Scientist: The target is a histidine kinase from Natrialbaceae, possibly a single domain of it: MPSHSVLLVEDSEFITEHVSTALESSHGFEVNAVTTGEATRTALADDAQSFDCIVSSYELPDETGIDLAASLDDASVPFVLFTGNPLEPLVDEALSAGVSAFVSKSTHATGEMNVFANRIRLAIEAHGN

The starting minibinder is: SYYEIKKITEKYVERIFKLGEAKGSFLRRKFKELVEELRNLGYEIDEKELKDLFLKIVMKYYR

Backbone model:
Amino acid sequence: MPSHSVLLVEDSEFITEHVSTALESSHGFEVNAVTTGEATRTALADDAQSFDCIVSSYELPDETGIDLAASLDDASVPFVLFTGNPLEPLVDEALSAGVSAFVSKSTHATGEMNVFANRIRLAIEAHGN
Amino acid sequence: SYYEIKKITEKYVERIFKLGEAKGSFLRRKFKELVEELRNLGYEIDEKELKDLFLKIVMKYYR
């Protein structure tokens, strides 16, 4: 089965290790991580790298994940927001910025992360990747 | 017991957020401090299970 490549944007190496272990070992994803919005844009601009999905936390050191998504609105790569309990206005703002799906940190980033993995796969399939 | 460990962990996480000590870059250190506190109180700790619990609770505080 072909491996899907995920670009994970998360400031905490402890959270990155936690999420990457589950997505890689339980769901066969290839996960590469960066810690900032600027590093995300650099990685996406690198012709030697190809990603099927971006998964970004909301709170990054340099910007929000919604602002990051808006800066990428012409990108062909689906964007999944990895956030806590988003409020209704935040969800509407995120969708307007081009966010394809949401993953709850408090609910979906535990155990084997089956819902998390399924939302990534669905986002990829919807974009034709 | 698991219930006691969960209650202590919940209070610990609440405290580190109130004190501004829960930045993402600090979480591994804060987790290790929690492990030591629980061991000093006499609990048997499975670090893999505690890590999952700790991060589950931490992630409730992030947006």
């Amino acid at each position: 089965m072909p491996s899907h490549s995920v670009l994970l944007v998360e400031d905490s190496e402890f959270i990155t290790e936690h999420v990457s272990t589950a997505l890689e070992s339980s769901h066969g994803f290839e996960v590469n991580a960066v810690t900032t919005g600027e590093a995300t844009r650099t990685a996406l601009a690198d012709d030697a790298q190809s990603f099927d999905c971006i998964v970004s936390s909301y709170e990054l050191p340099d910007e929000t994940g919604i602002d990051l998504a808006a800066s990428l609105d012409d990108a062909s790569v689906p964007f999944v927001l990895f956030t806590g309990n988003p409020l209704e206005p935040l969800v509407d703002e995120a969708l307007s910025a081009g966010v394809s799906a949401f993953v709850s940190k408090s609910t979906h980033a535990t155990g084997e992360m089956n819902v998390f993995a399924n939302r990534i796969r669905l986002a990829i399939e919807a974009h034709g990747n | 017991s698991y219930y006691e460990i969960k209650k202590i962990t919940e209070k610990y996480v609440e405290r580190i957020f109130k004190l501004g000590e829960a930045k993402g870059s600090f979480l591994r250190r804060k987790f290790k401090e929690l492990v030591e506190e629980l061991r000093n109180l006499g609990y048997e700790i499975d670090e893999k299970e505690l890590k999952d619990l700790f991060l589950k609770i931490v992630m409730k505080y992030y947006r």

Colleague: The structures and binding effects here, however plausible, are predictions rather than measurements.

Scientist: Are the binder mutations G24Y and R63N together expected to increase affinity?

Colleague: No, a decrease is expected. Binder G24 hydrogen-bonds through its backbone to target S12. Binder R63 rests against target Y58, forms a salt bridge with E59, and makes backbone hydrogen bonds to T83 and G84. Neutral asparagine cannot keep that salt bridge, but the variant has no reliable placement, so blame is hard to assign. The start remains the working design.

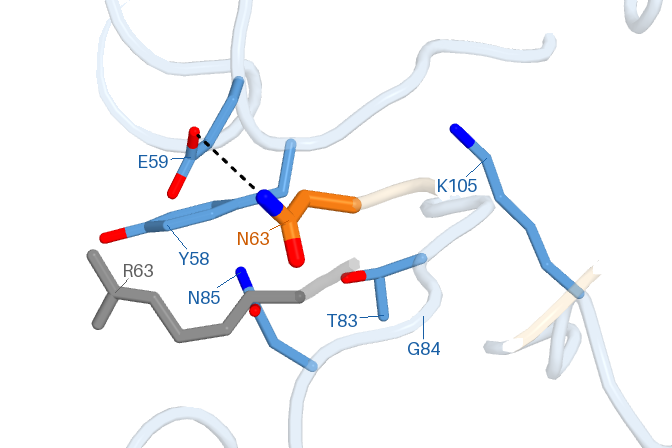
R63N near target Y58, E59, T83 and G84, with the old side chain gray, the new one orange and target residues blue. Throughout, dashed lines are the polar contacts of just the one model drawn; the description keeps to bonds found in a majority of the models.

Scientist: Briefly, what is the expected effect of D52F with M59L?

Colleague: They are expected to diminish binding. In the binder's third helix, D52 hydrogen-bonds to the backbone of target G111, and M59 nestles against target I15, K105 and A109. The new contacts are uncertain, but phenylalanine's side chain cannot make that bond, and branched leucine may fit less well.

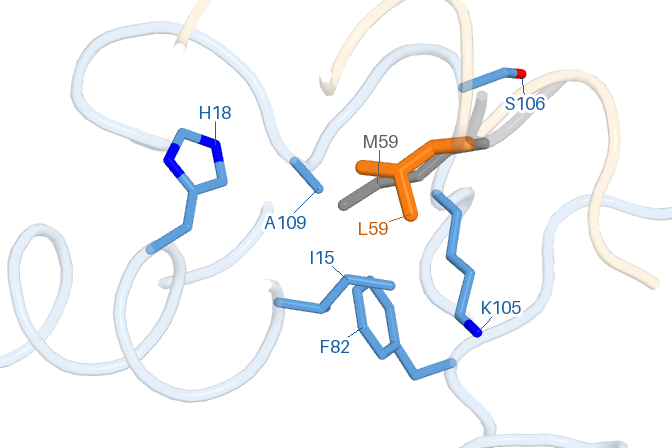
M59L near target I15, K105 and A109.

Scientist: In which direction do M59D and K60N push binding?

Colleague: Sharply downward, in the prediction. Binder K60 originally touches target S106, and the variant cannot be placed with confidence. Putting a charge into M59's largely nonpolar contact is plausibly costly, though K60N may contribute.

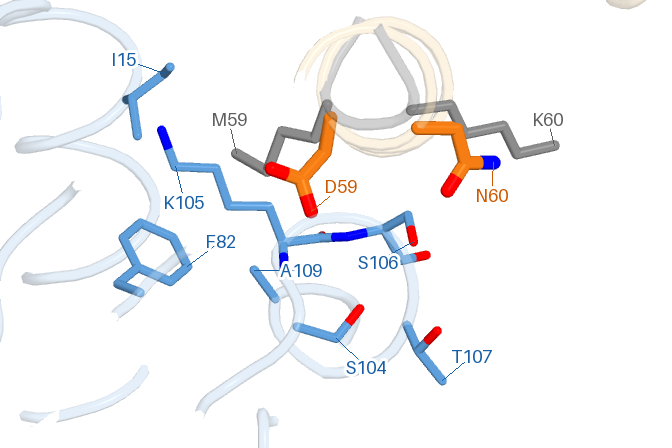
M59D and K60N laid onto the earlier design's pose, near target I15, K105, S106 and A109.

Scientist: How does D52Q stack up against the working design?

Colleague: Behind it on predicted binding. Longer, uncharged glutamine may be a poorer partner for the backbone of target G111, although no dependable pose confirms this.

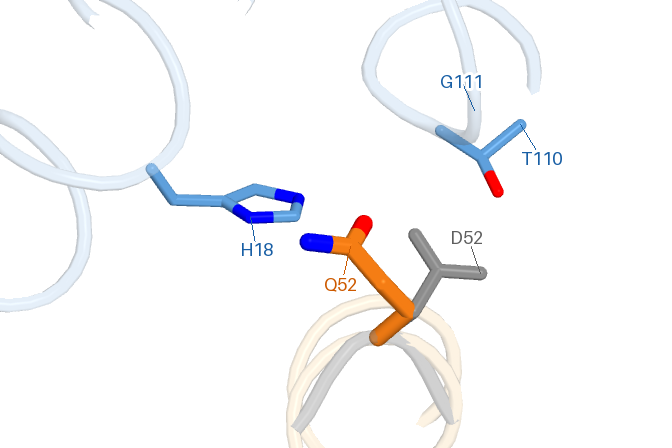
D52Q laid onto the earlier design's pose, near target H18, T110 and G111.

Scientist: Is G24Y alone expected to increase affinity?

Colleague: No, a decrease is expected even without R63N. Glycine lets this binder loop approach target S12 closely. A bulky ring may crowd the approach or distort the loop, but its position is unresolved.

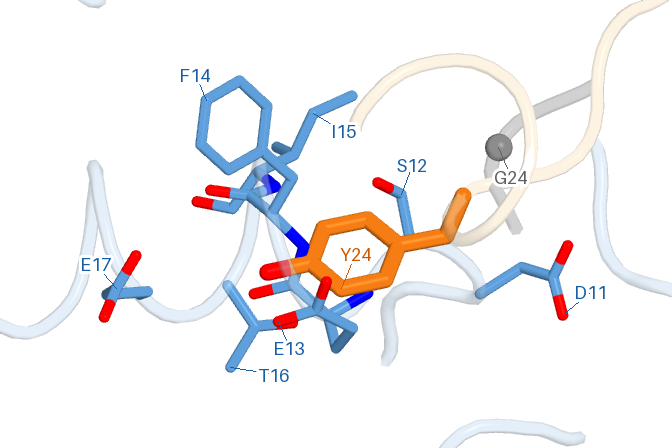
G24Y laid onto the earlier design's pose, near target D11, S12 and E13.

Scientist: What effect should R28L with F31V have?

Colleague: They are expected to diminish binding greatly. In the binder's second helix, R28 forms salt bridges with target E13 and E17, and both R28 and F31 press against target F14. The variant's pose is uncertain, but losing both the charge and an aromatic ring probably undermines this patch.

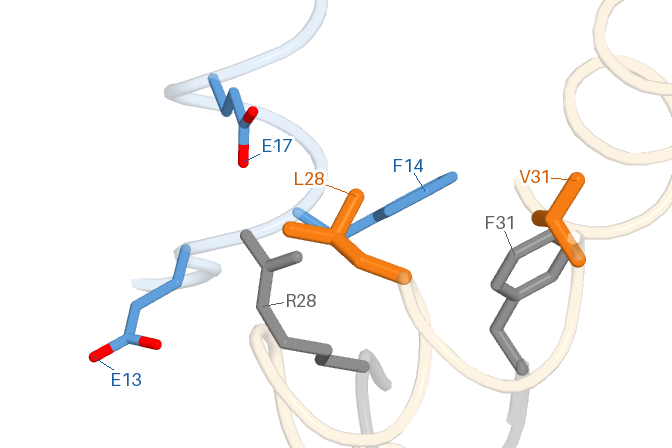
R28L and F31V near target E13, F14 and E17.

Scientist: Which way do F54L, K56R and Y62I push binding?

Colleague: Far downward, as modelled. Binder F54, K56 and Y62 originally meet target F14, T110 and I15, respectively. Leucine may cover F14 less well, but with three mutations and no trustworthy pose, the cause stays open.

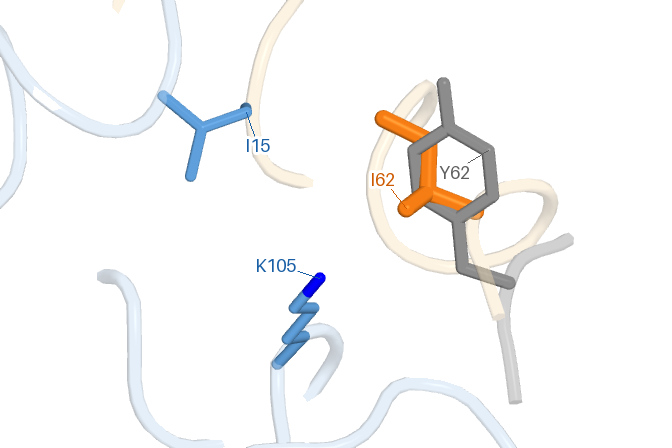
Y62I near target I15 and K105.

Scientist: How does L27F compare with the working design?

Colleague: Its predicted binding falls behind. Binder L27, in the second helix, fits against target F14 and I15. Phenylalanine is also hydrophobic, so size or shape is the likely problem, though its contacts are unclear.

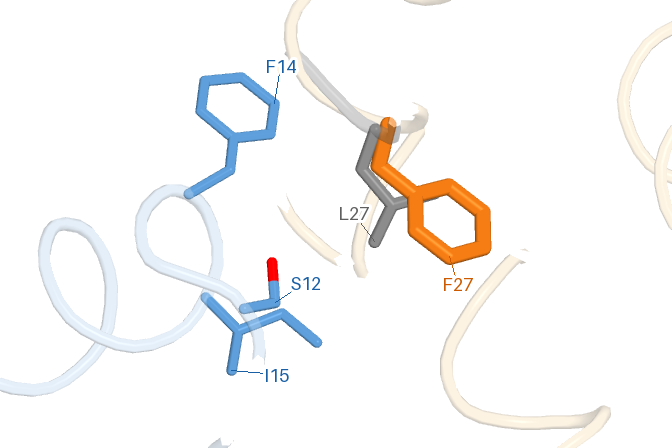
L27F laid onto the earlier design's pose, near target S12, F14 and I15.

Scientist: Are R28Q, L55F and R63Q expected to raise affinity?

Colleague: No, a decrease is expected. The glutamines remove the charges that pair with target E13, E17 and E59, while L55F adds bulk where the binder meets target F14 and H18. Any of these could matter, and no convincing pose emerges. The working design is still the start.

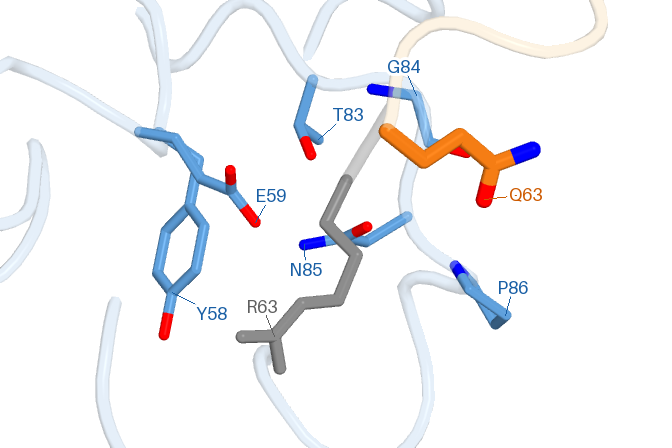
R63Q near target Y58, E59, T83 and G84.

Scientist: In short, what is the expected effect of Y62M?

Colleague: It is expected to enhance binding greatly, and it enters the working design. In the binder's terminal loop, methionine lies against target I15 just as tyrosine does, while binder D52 loses its hydrogen bond to target G111. These contacts don't explain the gain. Perhaps a slender, flexible side chain fits better than a ring.

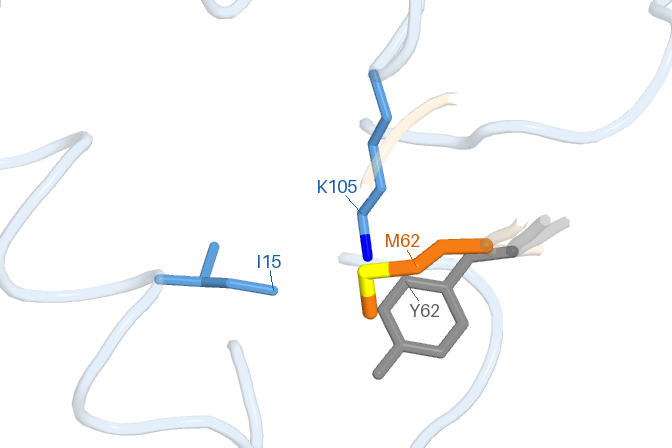
Y62M near target I15 and K105.

Scientist: In which direction do K6R, D52E and R63P move binding from there?

Colleague: Downward, by prediction, so none is kept. Binder position 6, in the first helix, makes no lasting target contact with either residue. Binder D52 grazes target H18, and E52 grazes H18 and G111. Proline at 63 still touches target E59 but loses the salt bridge and the contact with Y58. That may outweigh a salt bridge gained between binder K51 and target E17.

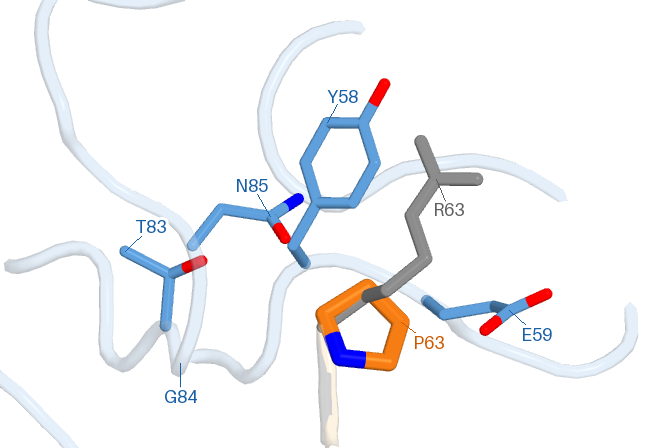
R63P near target Y58, E59, T83 and G84.

Scientist: How does a variant with K6R, Y12K and D52E stack up?

Colleague: Ahead on predicted binding, and all three mutations carry forward. Binder positions 6 and 12 have no stable target contact before or after. Where D52 only brushes target H18, E52 hydrogen-bonds to the backbone of target G111. Binder G24 also trades its bond with target S12 for backbone bonds to D11 and E13, and binder R28 gains packing against target E13. Glutamate may help by adding reach while keeping the charge that glutamine lacks, but no trial isolates it.

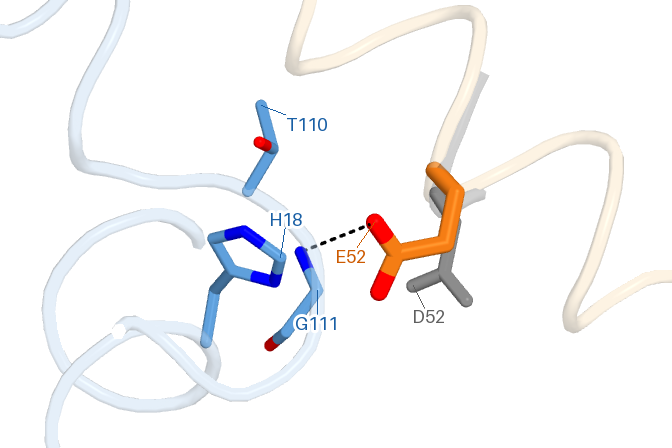
D52E near target H18, T110 and G111.

Scientist: Is R63P by itself expected to increase affinity?

Colleague: No, a decrease is expected, so arginine stays. Both residues touch target E59, but proline loses the backbone hydrogen bonds to target T83 and G84. Its ring restricts the backbone and removes the amide hydrogen, which plausibly explains the loss.

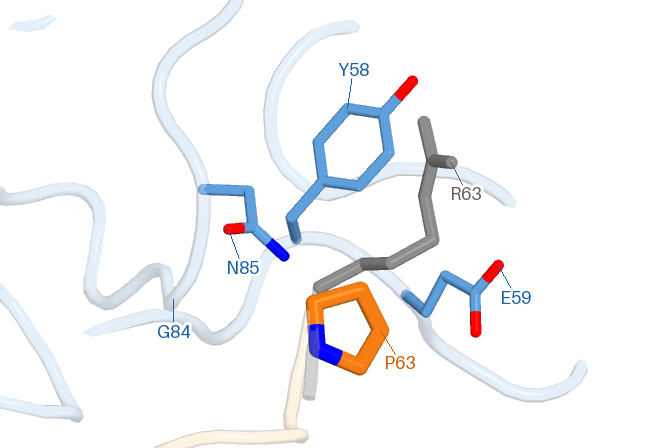
R63P near target Y58, E59, G84 and N85.

Scientist: What is the expected effect of R28Y?

Colleague: It is expected to diminish binding greatly and is dropped. Binder R28 lies against target E13 and F14 and pairs its charge with E13 and E17. Tyrosine has no reliable placement, and the result suggests that an aromatic ring cannot substitute for that charge.

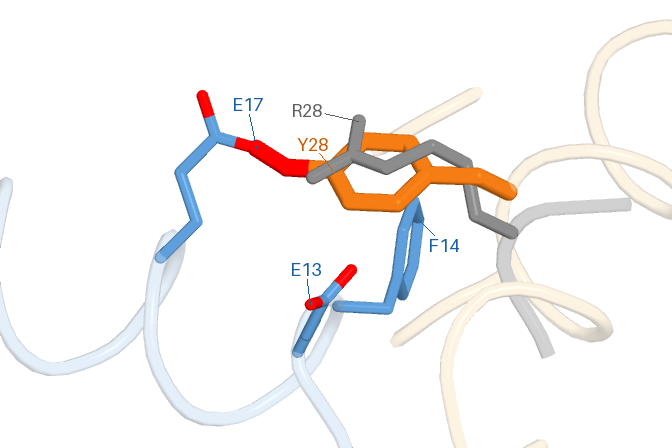
R28Y near target E13, F14 and E17.

Scientist: Which way do E21L and K30Q push binding?

Colleague: Upward, in the prediction, and both join the working design. Binder position 21 is in a loop and 30 is in the second helix. Neither holds a steady contact with the target before or after, so the contacts offer no explanation. An effect on the binder's own fold is possible.

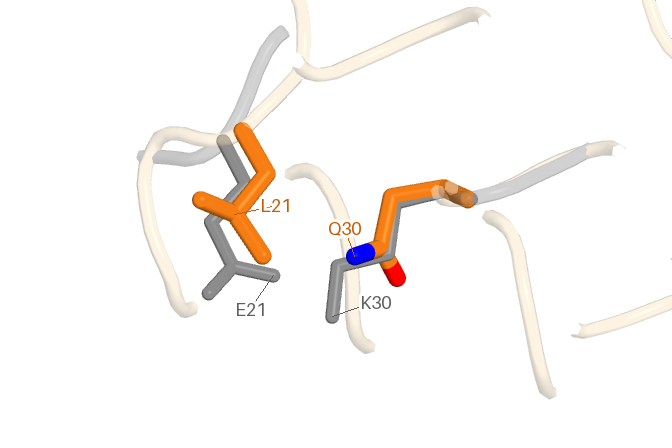
E21L and K30Q, with no target residue close enough to be drawn.

Scientist: How does L27G fare against the working design?

Colleague: Far behind on predicted binding, so leucine stays. Glycine removes the side chain that covers target F14 and I15, and the pose becomes uncertain. Together with L27F, this suggests a site suited to a medium-sized hydrophobic residue.

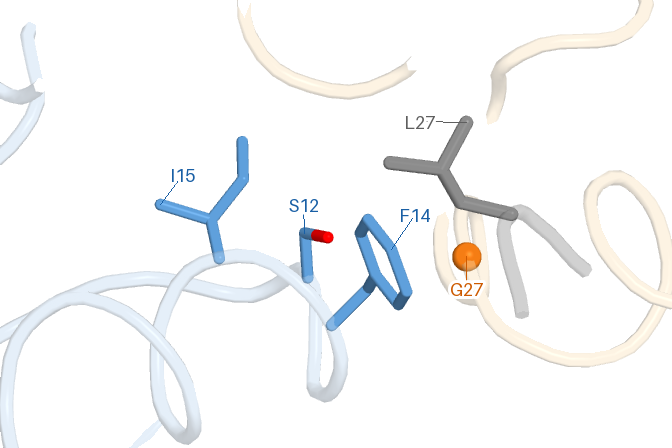
L27G near target S12, F14 and I15.

Scientist: Which design is best overall?

Colleague: The one carrying K6R, Y12K, E21L, K30Q, D52E and Y62M. Its predicted binding is far better than the start's, and its interface is modelled with confidence: SYYEIRKITEKKVERIFKLGLAKGSFLRRQFKELVEELRNLGYEIDEKELKELFLKIVMKYMR

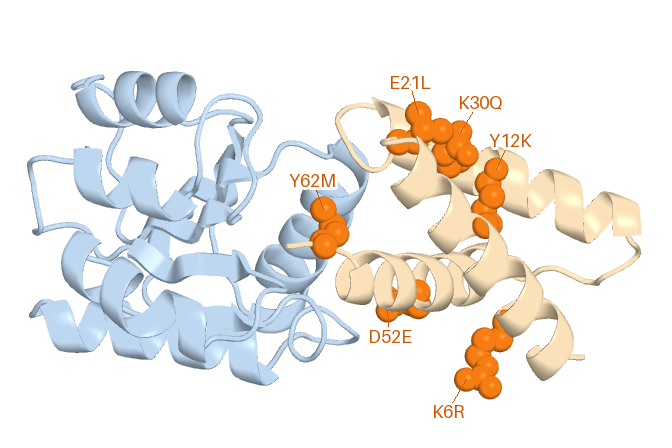
The final complex, with the target pale blue, the binder pale orange and side chains that differ from the start as orange spheres.

Scientist: What does this target want from a binder?

Colleague: The predictions favor hydrophobic cover over target F14 and I15. Binder L27, F31, F54 and L55 surround F14, while L27, M59 and M62 meet I15, with both methionines also reaching target K105. Methionine at 62 is the only gain traced to a single mutation.

Around that core, they favor binder R28 facing target E13 and E17, and binder R63 pairing with target E59 while its backbone bonds to T83 and G84. They also favor glycine at binder position 24 and an acidic residue at 52. They argue against tyrosine at 24 or 28, enlarging or removing the side chain at 27, glutamine at 52, proline at 63 and, less certainly, a negative charge at 59.